The target is a lysozyme inhibitor LprI-like N-terminal domain-containing protein from Neisseriaceae.

Target sequence: MQKKIYFLLLFISVNSFAGPGISNDEQLQQLEARYNQTKLQMNRIYHRMQRGMPANEFQWFSTVQRKWIDYRNANCRYYGRSATGQIECLENMNVTRIKEMQEILRNYQ

Starting nanobody binder, numbered sequentially along the chain: EVQLVESGGGLVQAGESLRLSCAASGSISDIILWGWYRQPPGKQREGVAAITSLGYTDYAESVKGRFAISKANAKNTVYLQMNSLRPEDTAVYYCKVFDTDGSYWGQGTQVTVSS

Predicted complex (target, then binder):
């Protein structure tokens, strides 16, 4: 209840993100770096799965992962009014996916 | 993978205009942000203008009202229209693309504005 009330109050301004972030280039660079770290983490777990899963099951996972990446990219385009919003979406989806990938791999350990 | 080719720089007098172009090769569907940056002589590189995947624009305060960024999606090209140029706009101008795979930079094009 309280979280929803605070969330609604924070969206009073129409221009909370006025642009793509060039006026806040340092913030944009930090977001880019955070997103790139989630890509590295996802790549590491992906390769652990490749080594730890039977080849045919990993081949199927690889197919699913390609489809998931396409979905992530399409989904985060809804936030493409600002670069910061779109990057935050990509980062958050990667964090969640990394947890899912770790759980899948645990079934083979 | 994205490759960027910049053009349109040159020497002009104060008050004149230039139009920079940056042609991107590769998949444009993954592009998050197109940006123009510049590096003045002896200074750090700074942001100038950007346009998002949905076409929203942002500008450095020093160029607002004088510069306009646009894109031609069918040509995978972004432009920087630079009007009312001043000597302080003298810099190497770089095109940047940030997509879901990383950042890519053009080679830079020199813009020199004489008084």
């Amino acid at each position: 209840m309280q979280k929803k009330i605070y969330f609604l109050l924070l969206f009073i301004s129409v221009n909370s993100f006025a642009g793509p972030g060039i006026s806040n280039d340092e913030q944009l660079q930090q977001l880019e770096a955070r997103y790139n770290q989630t890509k590295l983490q996802m790549n590491r777990i992906y390769h652990r799965m490749q080594r730890g899963m039977p080849a045919n099951e990993f081949q199927w996972f690889s197919t699913v992962q390609r489809k998931w990446i396409d979905y992530r990219n399409a989904n985060c385009r809804y936030y493409g009014r600002s670069a910061t919003g779109q990057i935050e979406c990509l980062e958050n989806m990667n964090v969640t996916r990394i947890k899912e990938m770790q759980e899948i791999l645990r079934n083979y350990q | 993978e994205v490759q960027l080719v910049e053009s349109g720089g040159g020497l002009v007098q104060a008050g004149e205009s230039l139009r920079l172009s940056c042609a991107a090769s590769g998949s444009i569907s993954d592009i998050i942000l197109w940006g123009w940056y510049r590096q003045p002589p002896g200074k750090q590189r700074e942001g100038v203008a950007a346009i998002t995947s949905l076409g929203y624009t942002d500008y450095a305060e020093s160029v607002k009202g004088r510069f306009a960024i646009s894109k031609a999606n069918a040509k995978n090209t972004v432009y920087l229209q630079m009007n009312s140029l001043r000597p302080e706009d003298t810099a190497v101008y770089y095109c940047k693309v940030f997509d879901t795979d990383g950042s890519y930079w053009g080679q830079g094009t020199q813009v020199t504005v004489s008084s």

All structures and binding effects described here are model predictions, and experiments might show otherwise.

The first trial combines two binder mutations, L33D in CDR1 and D58N in CDR2. L33 packs against target P20 and A83, while D58 lies along target G19, P20 and I22 and hydrogen-bonds to I22 and S23. The pair is predicted to be highly unfavorable for binding, and the starting design remains the parent. No reliable pose emerges, so neither mutation can be singled out.

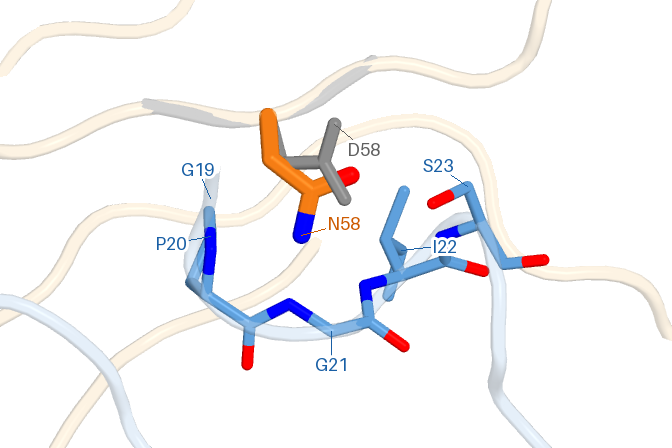
D58N laid onto the parent's pose near target G19 to S23, with the old side chain gray, the new one orange and target residues blue. In every panel, a dashed line is a polar contact in that particular model; the description keeps to bonds found in a majority of the models.

The second trial pairs L33D with D101N in CDR3, where the backbone of D101 hydrogen-bonds to target K39. This variant is modelled to bind much more loosely than the parent, again without a dependable pose. Suspicion falls on the shared L33D, which would put a charge against nonpolar P20 and A83, although it is never tested alone.

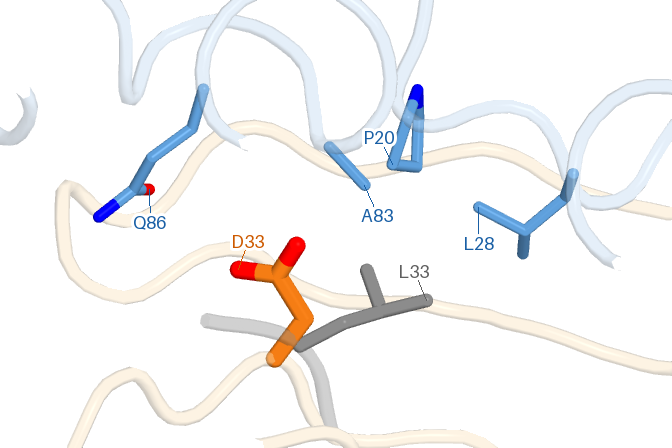
L33D laid onto the parent's pose, with target P20, L28, A83 and Q86.

K96V removes the CDR3 lysine that forms a salt bridge with target E32. In the prediction it neither helps nor hurts binding, and it is not kept. The valine makes no lasting contact, the pose shifts, and binder D30 comes to rest on target N73. The salt bridge appears dispensable, or else the shift compensates for it.

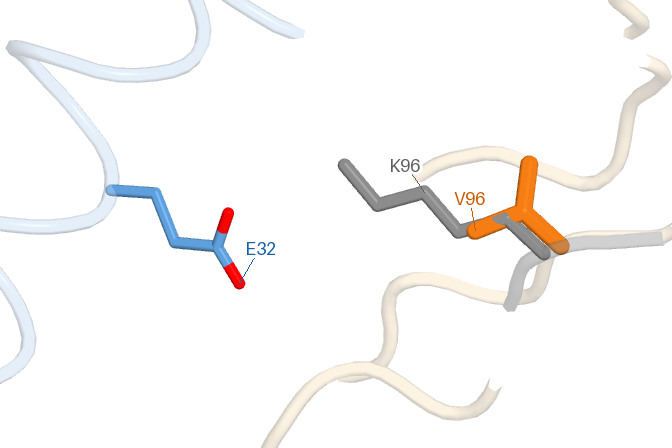
K96V beside target E32.

The next trial makes S53A and Y59H in CDR2. S53 hydrogen-bonds to target Q86, whereas Y59 only grazes target I22. Together they likely leave complex formation unaffected, and the parent stands. H59 is just as peripheral and A53 has no persistent contact, suggesting that the serine's hydrogen bond is not essential.

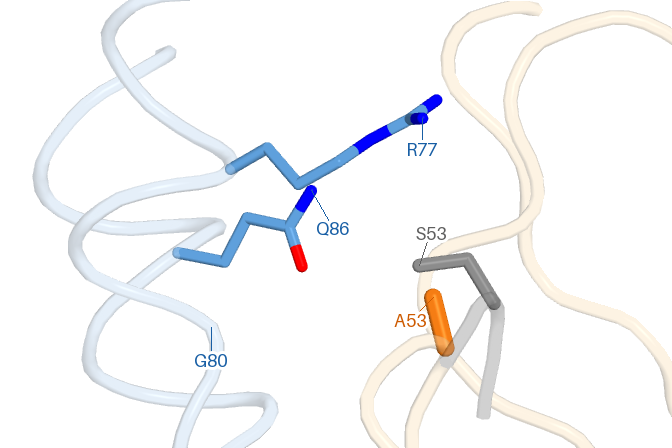
S53A with target R77, G80 and Q86.

L54D and T100Q alter CDR2 and CDR3 together. L54 packs on target G80 and shares a backbone hydrogen bond with it; T100 packs on target N73 and L90, its backbone bonding to Y35 and K39. The variant is predicted to bind far worse and is discarded. With no trustworthy pose, the contacts cannot show whether the new charge or the longer side chain is responsible.

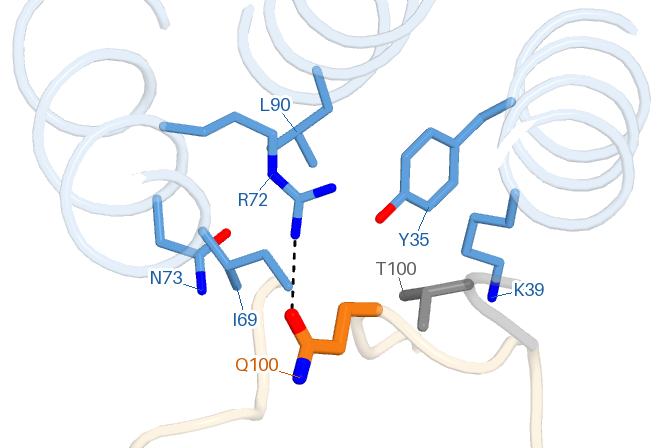
T100Q among target Y35, K39, N73 and L90.

D30N and L54R change a CDR1 aspartate that brushes target N73 and the leucine on target G80. The combination is predicted to be favorable for binding and becomes the parent. N30 now packs on N73. R54 keeps the G80 contacts, packs on target R81 and hydrogen-bonds to the backbone of target Y78. Arginine's reach and hydrogen-bond donors plausibly suit this helix end, though either mutation could supply the gain.

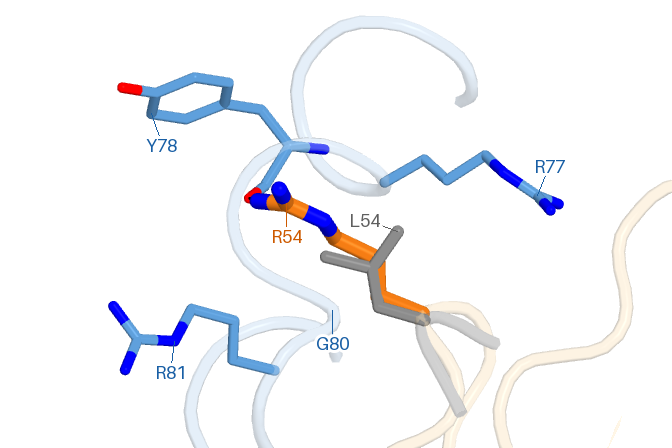
L54R with target R77, Y78, G80 and R81.

S53P replaces a serine that, in the new parent, hydrogen-bonds to target Q86 and, through its backbone, to target R77. The mutant is expected to bind more loosely and is dropped. Proline packs on R77 but makes neither bond, and binder T52 and R54 lose their hydrogen bonds to target G80. Its rigid ring probably distorts the CDR2 backbone.

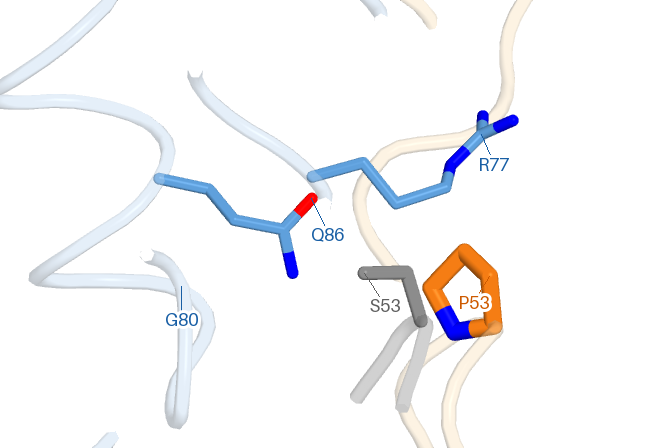
S53P beside target R77, G80 and Q86.

S53N changes the same serine, accompanied by N30E at the residue resting on target N73. By the model's estimate the pair hurts binding, so the parent is retained. E30 keeps its packing and adds a salt bridge to target R77, but N53 makes only glancing contacts, and binder T52 and R54 lose their packing on target R81. The new ion pair apparently cannot offset a loosened CDR2.

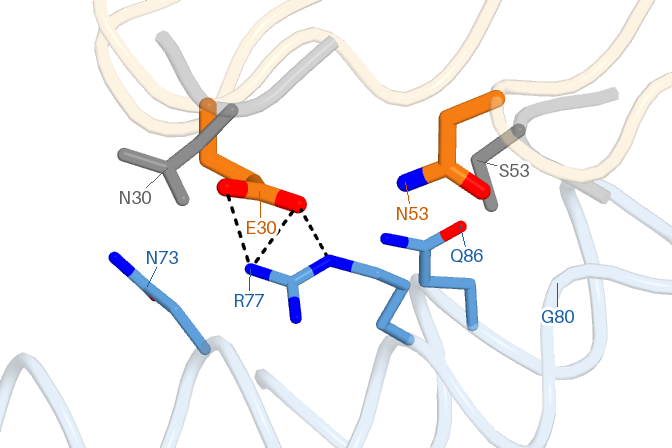
N30E and S53N with target N73, R77, G80 and Q86.

T52N and S53K extend the changes to binder T52, which hydrogen-bonds to the backbone of target G80 and packs on R81 and S82. They likely disfavor complex formation strongly and are not adopted. N52 keeps only the hydrogen bond, K53 brings a positive charge near target R77, and binder R54 and Y56 both lose interactions with R81. Repulsion and crowding may each contribute.

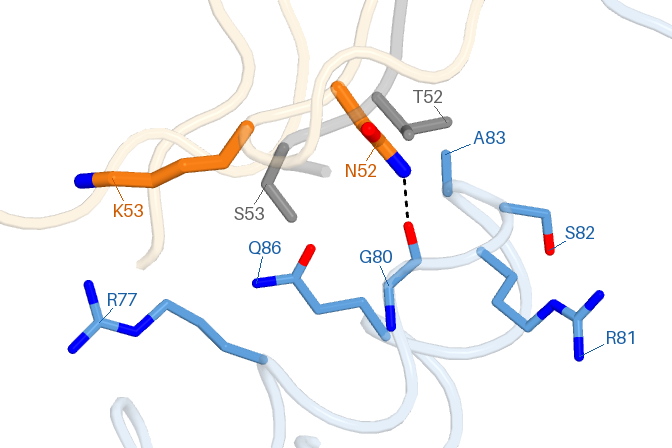
T52N and S53K with target R77, G80, R81, S82 and Q86.

I32T and R54K replace the CDR1 isoleucine packed on target Q86, I87 and L90 and the arginine spanning target Y78, G80 and R81. This variant is computed to bind far worse, leaving the parent in place. T32 retains only Q86, and K54 merely lies against target R77. A polar threonine is probably ill suited to the hydrophobic patch, and lysine preserves arginine's charge without reproducing its contacts.

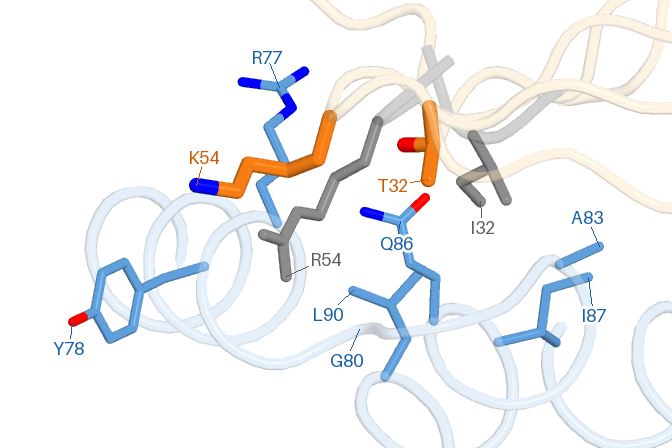
R54K and I32T with target R77, Y78, G80, Q86, I87 and L90.

I32W enlarges that isoleucine, while T100H replaces a threonine packed on target L90. The pair is predicted to be very unfavorable for binding and is set aside. W32 spreads over target N73, C76, R77, Q86 and L90 but leaves I87, and H100 keeps its backbone bonds while losing L90. Binder N30, T52 and R54 also give up contacts, suggesting that the larger rings displace neighboring loops.

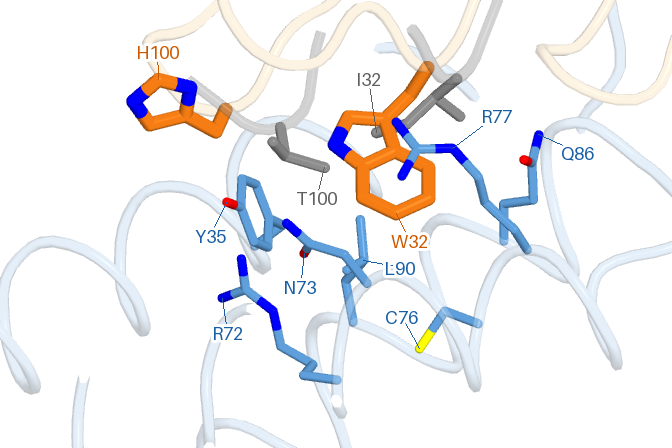
I32W and T100H with target Y35, N73, C76, R77, Q86 and L90.

I32T is next combined with D58E, which lengthens an aspartate that hydrogen-bonds to the backbone of target I22 and S23. Modelled binding is much looser, and the parent is unchanged. T32 again loses target I87 and L90. E58 trades S23 for target S82 and A83, and the hydrogen bond from binder framework residue Y37 to target D25 disappears. The recurring loss of hydrophobic packing implicates I32T without clearing its partners.

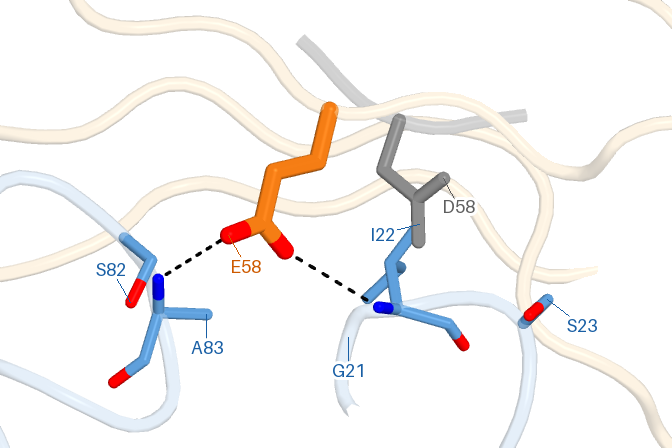
D58E with target G21, I22, S23, S82 and A83.

S103Y places a ring at a CDR3 position that scarcely contacts target E32. When evaluated, it hurts predicted binding and is not retained. Y103 packs on E32, but the pose shifts, binder Y37 and A50 leave target I22, and the K96 salt bridge breaks. Since K96V was tolerated, the lost I22 packing seems the likelier cost.

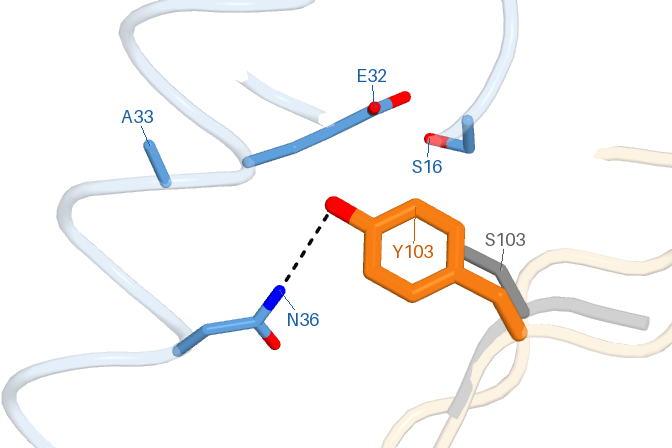
S103Y near target E32, A33 and N36.

A50L enlarges a CDR2 alanine that packs on target I22. It likely favors complex formation, and this variant becomes the parent. L50 covers target G21 as well as I22; binder R54 gains packing on target Y78 and binder Y59 a backbone bond to target S23, although L33 and T52 lose some packing. Leucine probably fills nonpolar space that alanine left open.

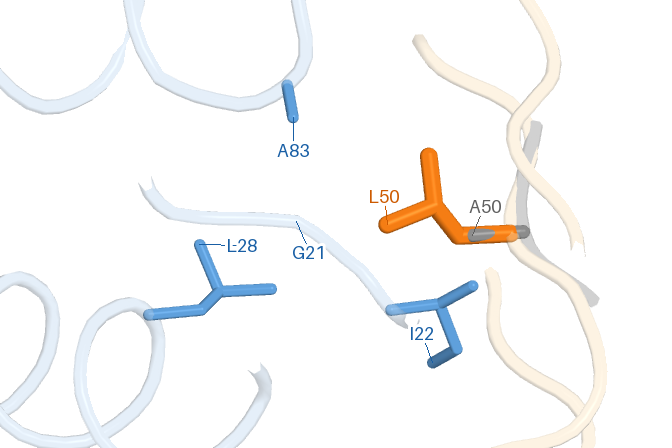
A50L with target G21, I22, L28 and A83.

I31V trims a CDR1 residue that lightly touches target R77 and Q86, and K96R replaces the salt-bridge partner of target E32. The variant is predicted to bind about the same and is not carried forward. V31 stays marginal and R96 preserves the bridge, as might be expected of conservative changes. The Y59 bond to S23 is lost at no evident cost.

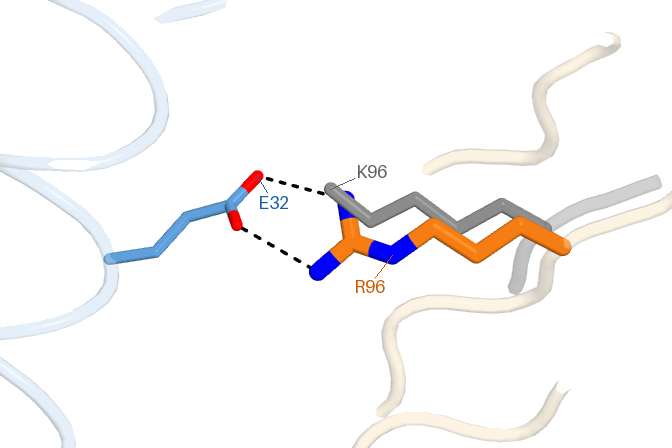
K96R beside target E32.

S53N is now tested alone, at a serine that hydrogen-bonds to target Q86. It is predicted to be unfavorable for binding, and serine stays. N53 still bonds to Q86, yet binder R54 loses its packing on target Y78 and its backbone bond to G80. With alanine tolerated earlier, position 53 seems to need a small residue more than a hydrogen bond.

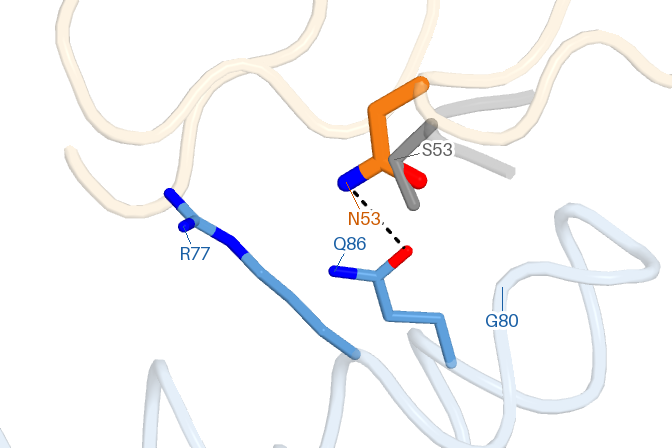
S53N with target R77, G80 and Q86.

I32V and L33Y change adjacent CDR1 residues. I32 packs on target Q86, I87 and L90, whereas L33 by now only skims target L28, E32, A83 and I87. The variant is modelled to bind more tightly and becomes the parent. V32 loses L90 but, unlike threonine, holds I87. Y33 packs on L28, E32 and A83 and hydrogen-bonds to E32. CDR2 also rearranges, with S53 bonding to target R77 instead of Q86 and R54 losing its backbone bond to G80. Tyrosine plausibly fills an underused space, though its effect is not isolated.

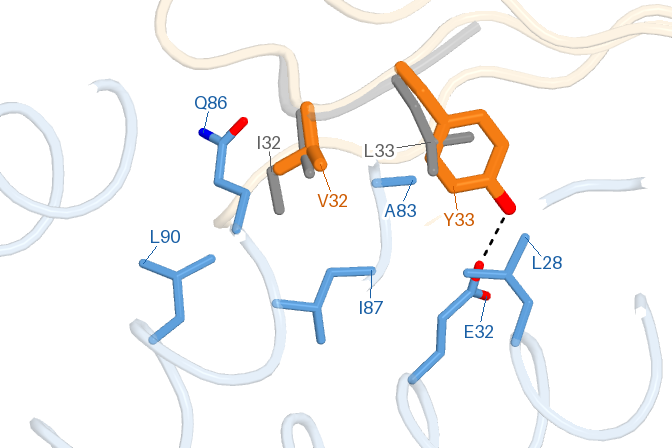
L33Y and I32V with target L28, E32, A83, Q86, I87 and L90.

F98S and G102Y both lie in CDR3, where F98 packs on target E32, Y35 and I87 and G102 is at the fringe of target K39. In the calculation they hurt binding, and neither is kept. S98 hydrogen-bonds to E32 but loses the ring's packing, while Y102 remains peripheral. One polar bond is probably a poor substitute for that nonpolar surface.

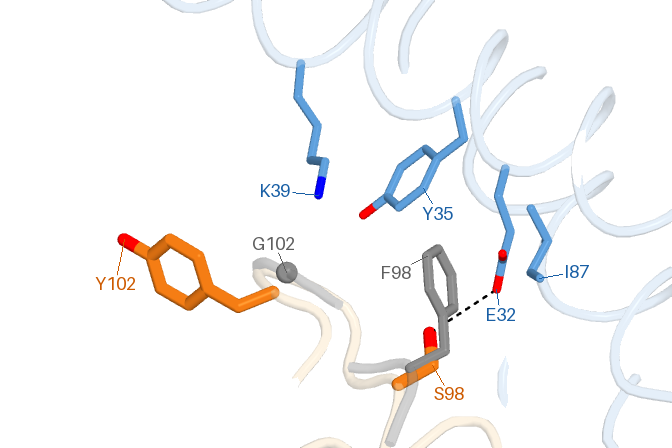
F98S and G102Y with target E32, Y35, K39 and I87.

F98Y adds a hydroxyl to the same ring, and Y56G removes a CDR2 tyrosine that packs on and hydrogen-bonds to target R81. The pair likely leaves complex formation unaffected, so the parent stands. Y98 holds E32 and I87 but not Y35, and G56 hardly reaches R81. New packing of binder T52 on R81 and A83, and a bond from binder N30 to target R77, may compensate.

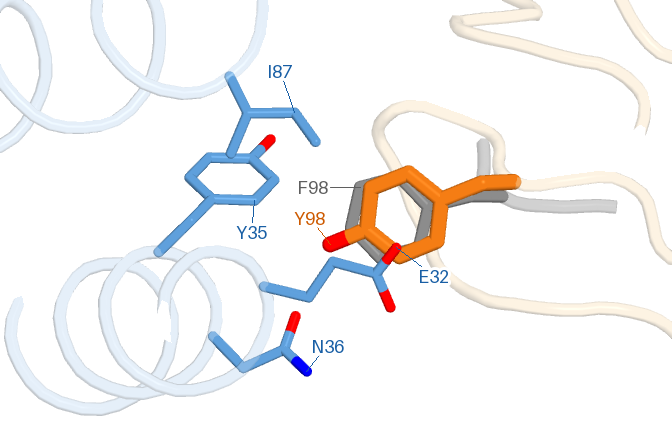
F98Y with target E32, Y35, N36 and I87.

The best design carries D30N, I32V, L33Y, A50L and L54R. It has a confidently modelled interface and is predicted to bind far better than the starting nanobody.

Final sequence: EVQLVESGGGLVQAGESLRLSCAASGSISNIVYWGWYRQPPGKQREGVALITSRGYTDYAESVKGRFAISKANAKNTVYLQMNSLRPEDTAVYYCKVFDTDGSYWGQGTQVTVSS

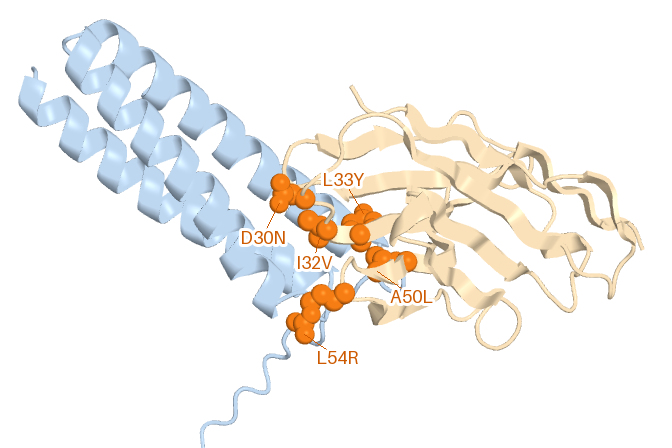
The final complex, with the target pale blue, the binder pale orange and the side chains that differ from the start as orange spheres.

For this target, the predictions favor well-fitted packing on two surfaces. Against the helices, binder position 32 prefers isoleucine or valine on target I87, position 33 a tyrosine reaching L28, E32 and A83, and position 98 an aromatic ring. Around target I22, they favor leucine at binder position 50, with Y37 and D58 retained to hydrogen-bond to target D25 and the G21 to S23 backbone. Near target R77 to S82, the favored CDR2 has threonine at 52, a small residue other than proline at 53 and arginine at 54. Binder N30 and T100 rest on target N73, and the backbone of T100 and D101 holds target K39. The side chains at 56 and 96 appear more negotiable.

The predictions weigh against larger residues at 53 and tyrosine at 103. Less certainly, because these were tested only in pairs, they disfavor aspartate at 33, threonine or tryptophan at 32, serine at 98 and bulkier residues at 100. Throughout, a new contact seems worthwhile only if the rest of the interface can accommodate it.